# Interface swaps in a minibinder against a Sphingomonas 2'-5' RNA ligase family protein

The starting design was a helical minibinder of 75 residues, modelled with its acidic third helix and the preceding loop against a 2'-5' RNA ligase family protein from Sphingomonas. Its second and fourth helices made flanking contacts. All structures and effects on binding described here came from prediction, not from laboratory measurement.

Target sequence: MPTEPFHRLFFAVRPAAGVRRAIAGWRDSLGQTKGLVADDQLHLTAWLFDDRQDFPADAAARAQGAIADVPLASFRLVLDRLVGGAGSVVLVPSAVPPGLLALQGALDRALRAGGLQPRCTWDFRPHVTLLHGRHAVERDIPPIDWPVEELLLLDSIVGERRHETVARWPLG

Starting design: MKKKLTYEQFKKLYKEHRDEVIKFLQDKMGKNFLAFQDPQDIEELFEEMDEEEYDEYFEDLDEDLDLNELIDLFL

Each round was built on, and compared with, the template, meaning the best design up to that point.

## Round 1: D to E at position 19 and E to R at position 43

This pair was computed to be strongly unfavorable, and the variant could not be placed reliably. In the template, binder D19 formed a salt bridge with target R119, while binder E43 bridged target R8 and R119. Arginine between these positive side chains would plausibly be repelled, although the swaps were not separated.

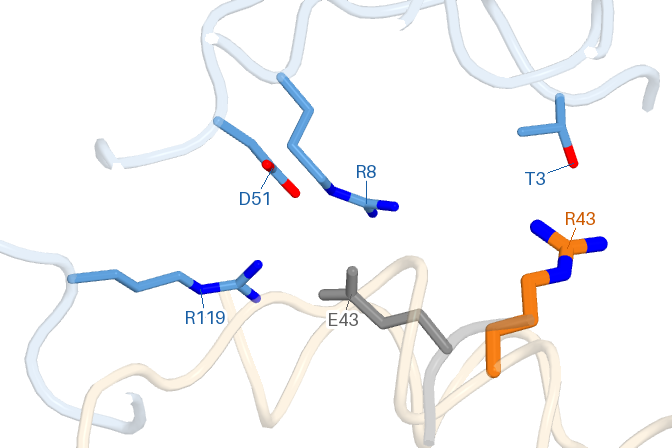
E to R at position 43, overlaid on the template pose near target R8, D51 and R119, with the old side chain gray, the new one orange and target residues blue. These views use one predicted model apiece and draw its polar contacts as dashes; the text follows the consensus of the predictions, so the two can differ.

## Round 2: Q to D at position 40 and Y to F at position 57

A large predicted loss followed, with no dependable binding mode. Binder Q40 had rested against target R8 and L48 and hydrogen-bonded to T45; aspartate is shorter and would bring charge near the leucine. Phenylalanine lacks the hydroxyl that presumably let binder Y57 bond to the backbone of target A86. Either change could have contributed.

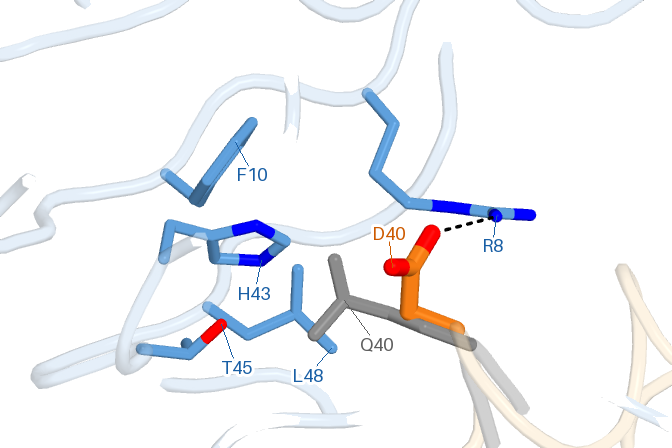
Q to D at position 40, with target R8, T45 and L48.

## Round 3: D to E at position 19 and D to E at position 38

Lengthening both acids was computed to be unfavorable and left the placement uncertain. Binder D38, in the loop before the third helix, had hydrogen-bonded to target H127. Both swaps preserved charge, so side-chain reach or loop geometry may have mattered.

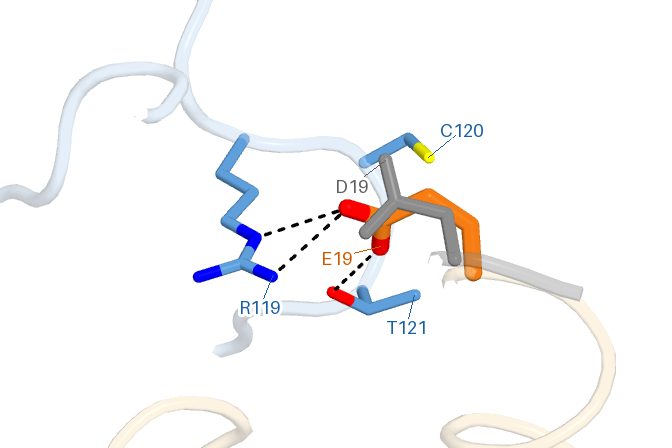
D to E at position 19, with target R119, C120 and T121.

## Round 4: L to M at position 34 and E to H at position 43

The result was a large predicted loss, without a trustworthy pose. Binder L34 had only grazed target R125. Histidine at position 43 removed the charge that paired with target R8 and R119, making it the likelier cause.

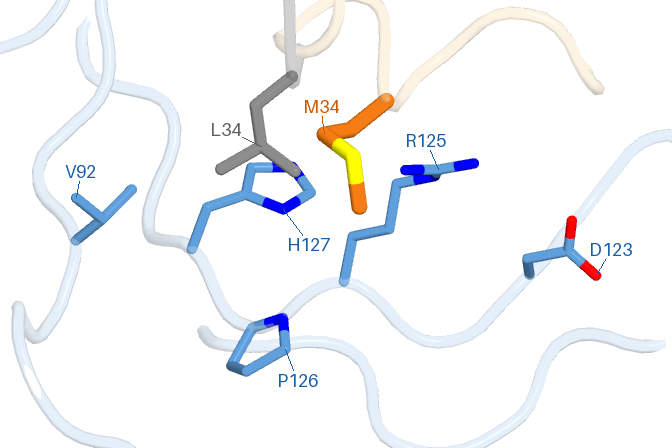
L to M at position 34, overlaid on the template pose near target V92, R125 and H127.

## Round 5: E to F at position 43 and E to P at position 44

These swaps were computed to be highly unfavorable, and no clear docking emerged. Both binder glutamates had formed salt bridges with target R8, which neither replacement could do. Proline may also have distorted the third helix.

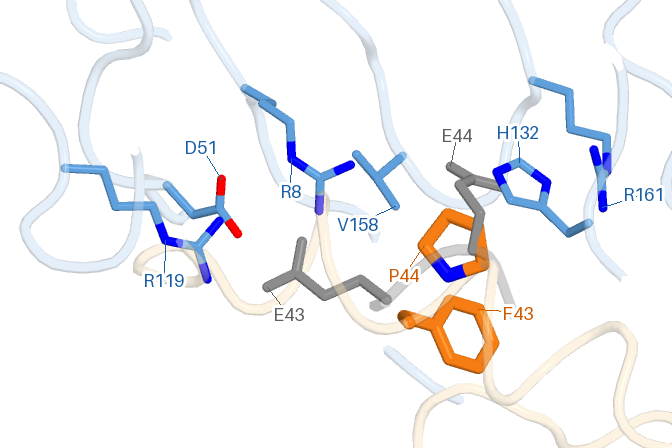
E to F at position 43 and E to P at position 44, overlaid on the template pose near target R8, R119 and H132.

## Round 6: D to E at position 19 and N to K at position 32

This combination gave a predicted gain and became the template. Binder E19, on the second helix, kept the salt bridge to target R119, lay against that arginine and added a hydrogen bond to T121, plausibly through its longer reach. Neither residue at binder position 32 made a persistent contact. Elsewhere, binder L34 met target V83, while binder D60 lost its salt bridge to target R134.

Glutamate at position 19 was thus tolerated, which pointed toward its partner swaps as the trouble in rounds 1 and 3. Its own share of the gain remained unresolved.

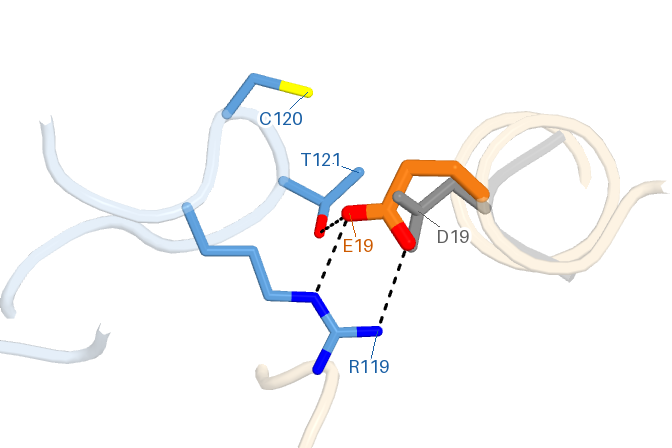
D to E at position 19, beside target R119, C120 and T121.

## Round 7: D to E at position 38 and E to Q at position 56

The pair produced a large predicted loss and an unresolved pose. In this template, binder D38 hydrogen-bonded to target W122 and leaned on H127, whereas binder E56 merely brushed target R134. Together with round 3, this suggested that the shorter acid fitted position 38 better.

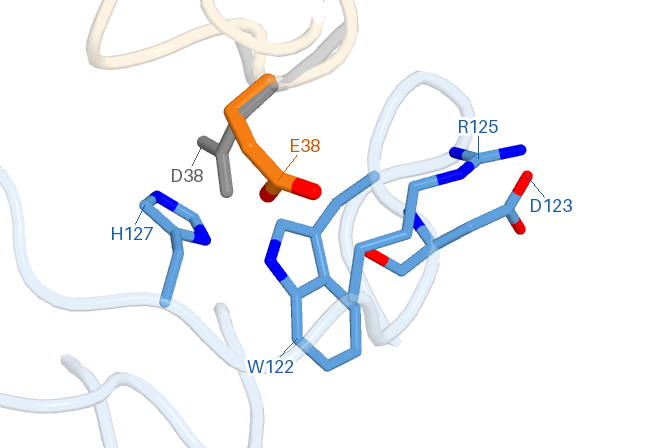
D to E at position 38, with target W122, R125 and H127.

## Round 8: E to M at position 19 and D to P at position 50

Both swaps together were computed to be strongly unfavorable. The binder shifted, and its M19 lay against target F6, D51, R52 and Q53, having given up the bonds to R119 and T121. Binder position 50 lost its faint contact with target M1, and binder Y7, F10 and K11 also left that methionine. The missing acid, the rigid proline or both may have displaced the binder.

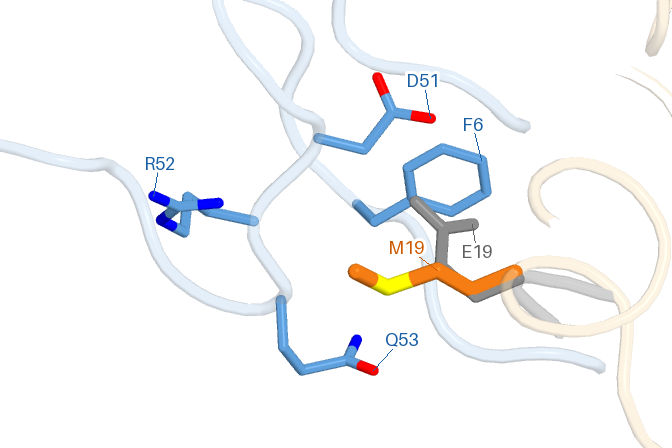
E to M at position 19, with the old binder overlaid on the new pose near target F6, D51, R52 and Q53.

## Round 9: Q to L at position 26 and E to Q at position 44

A large loss was predicted, and the binder had no well-defined placement. Binder Q26 had hydrogen-bonded to the backbone of target T121, which a leucine side chain cannot do. Glutamine at position 44 kept the size of glutamate but lacked the charge for target R8. The two effects could not be separated here.

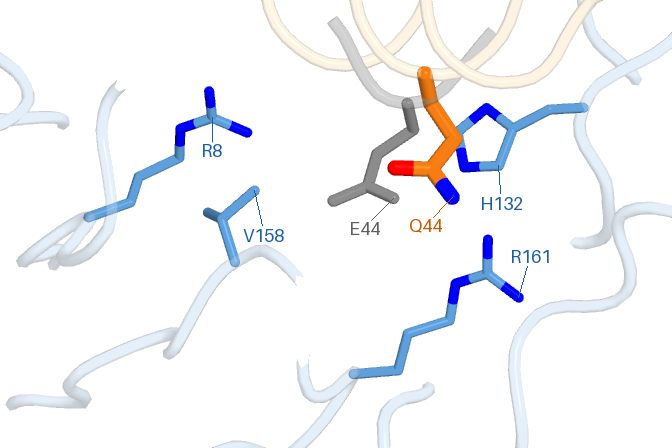
E to Q at position 44, with target R8, H132 and R161.

## Round 10: Q to L at position 40 and L to S at position 45

This variant was computed to be unfavorable. Binder L40 still lay against target R8 and L48 but lost the hydrogen bond to T45, and binder S45 stayed beside target G87 with less nonpolar surface. The pose moved, breaking the bonds from binder E19 to target R119 and T121. New contacts from binder F36 to target V83 and V90 apparently did not compensate.

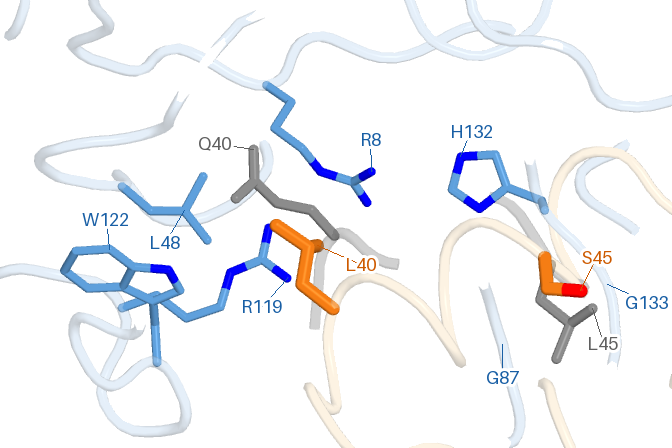
Q to L at position 40 and L to S at position 45, with target R8, L48 and G87.

## Round 11: L to N at position 34 and E to D at position 44

These swaps brought a predicted gain, and both were carried forward. Binder D44 retained the salt bridge to target R8 and the contact with H132, consistent with charge mattering more than length there. Binder N34 touched target V83 more lightly than leucine had, and binder E48 gained a backbone hydrogen bond to target K34. These small changes did not clearly explain the gain.

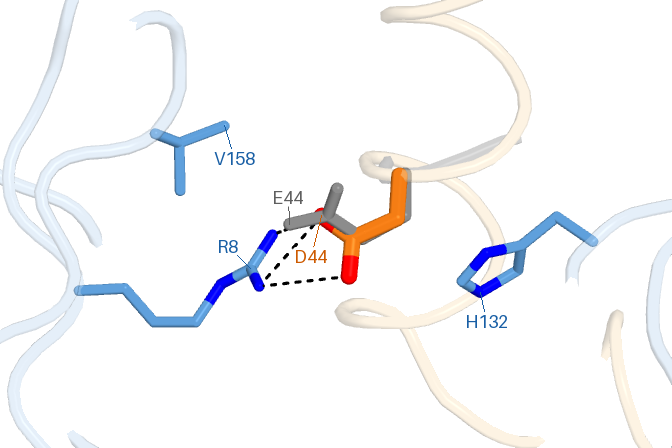
E to D at position 44, with target R8, H132 and V158.

## Round 12: D to Y at position 41 and Y to W at position 57

The bulkier pair was computed to be very unfavorable, with no credible pose. Binder D41 had hydrogen-bonded to target H127, T129 and H132, a polar cluster that tyrosine would probably crowd. Binder Y57 only skimmed target R134 in this template, making position 41 the stronger suspect.

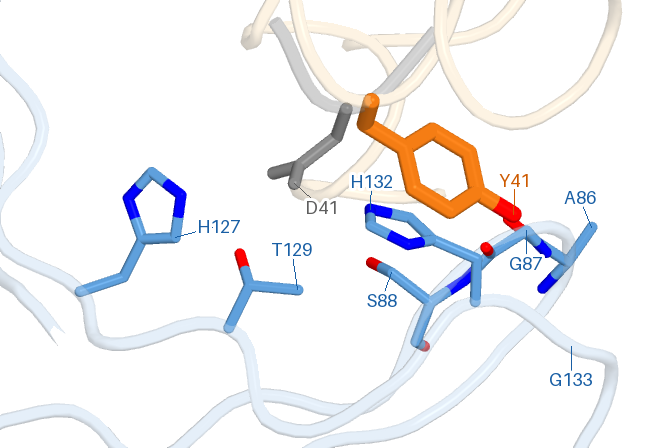
D to Y at position 41, overlaid on the template pose near target H127, T129 and H132.

## Round 13: Q to N at position 40 and D to T at position 41

Despite their modest size, these swaps caused a large predicted loss and left the docking uncertain. Asparagine shortened the binder side chain that had reached target T45 and L48. Threonine removed the carboxylate facing target H127, T129 and H132. Polarity alone appeared insufficient for this pair of positions.

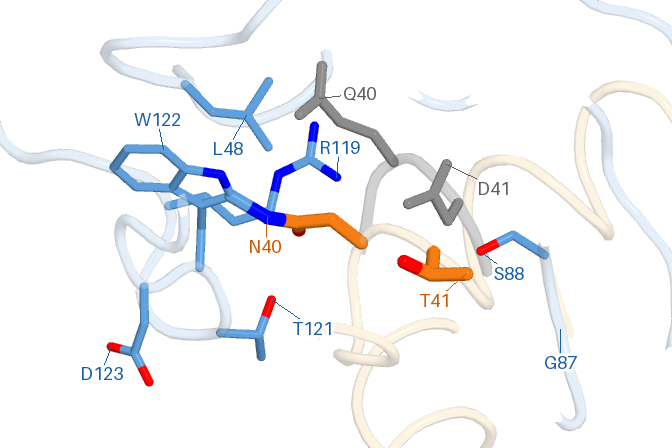
Q to N at position 40 and D to T at position 41, with target L48, R119 and W122.

## Round 14: Q to M at position 26 and F to Y at position 36

This pair was computed to be favorable and became the template. Binder F36 had rested on target A86, whereas Y36 settled against V90, V92, R125 and H127, a partly nonpolar, partly polar patch that may suit a hydroxyl-bearing ring. Binder K32 also gained a backbone-to-backbone hydrogen bond with target A86.

Binder M26 gave up the hydrogen bond to target T121, and binder Q40 lost its bond to target T45, so neither was indispensable. In hindsight, the lost charge at position 44 was the likelier problem in round 9. The new loop contacts plausibly drove this gain, but tyrosine was never tested alone.

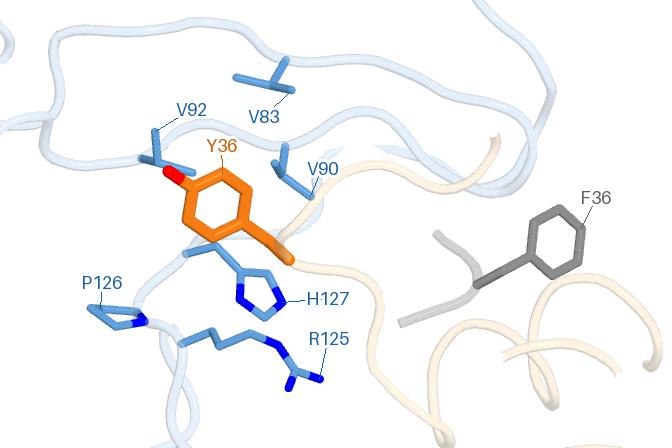
F to Y at position 36, with the old binder overlaid on the new pose near target V90, V92, R125 and H127.

## Round 15: F to Q at position 33 and E to R at position 47

The outcome was a large predicted loss. Binder F33 had covered target A86 and G87, while Q33 only glanced off V83, G84 and G85. Binder E47 had hydrogen-bonded to target M1 and T3 and contacted P2 and V158; R47 kept only V158. Binder D38 and Q40 also lost contact with target H127 and L48, respectively, suggesting that the disturbance spread to the core.

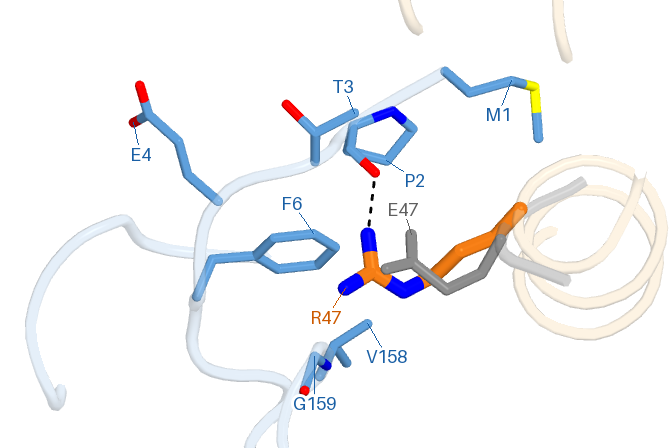
E to R at position 47, with target M1, P2, T3 and V158.

## The final design

The best design was that of round 14, with a confidently modelled interface and a large predicted gain over the start. It carried E19, M26, K32, N34, Y36 and D44.

Final sequence: MKKKLTYEQFKKLYKEHREEVIKFLMDKMGKKFNAYQDPQDIEDLFEEMDEEEYDEYFEDLDEDLDLNELIDLFL

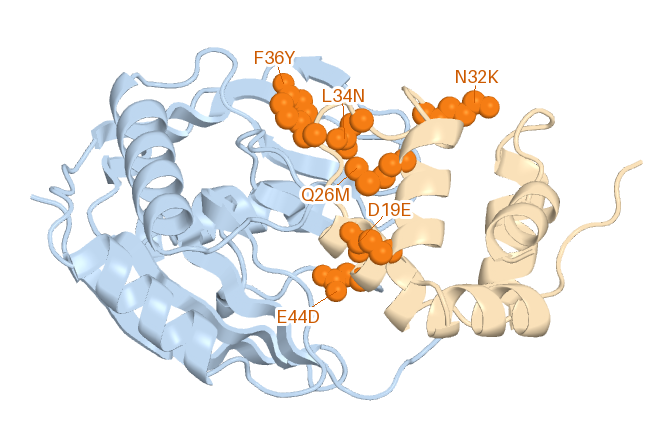
The final complex, with the target pale blue, the binder pale orange and side chains that differ from the start as orange spheres.

## What the predictions favor against this target

Because swaps came in pairs, preferences at single positions remained inferences. The predictions favored binder acids at positions 19, 43 and 44, facing target R8 and R119, and aspartates at positions 38 and 41, facing target W122, H127, T129 and H132. Glutamine at binder position 40, against target R8 and L48, was preferred to every replacement tried.

Around this core, the predictions favored aromatic binder residues: F33 over target A86 and G87, and Y36 against target V90, V92, R125 and H127. Binder N34 hydrogen-bonded to target S88 in the final model, and binder E47 held the target's N-terminal segment. The changes to avoid were neutralizing or reversing the interface acids, lengthening position 38, shortening position 40, adding bulk at position 41, and placing proline in or just after the third helix.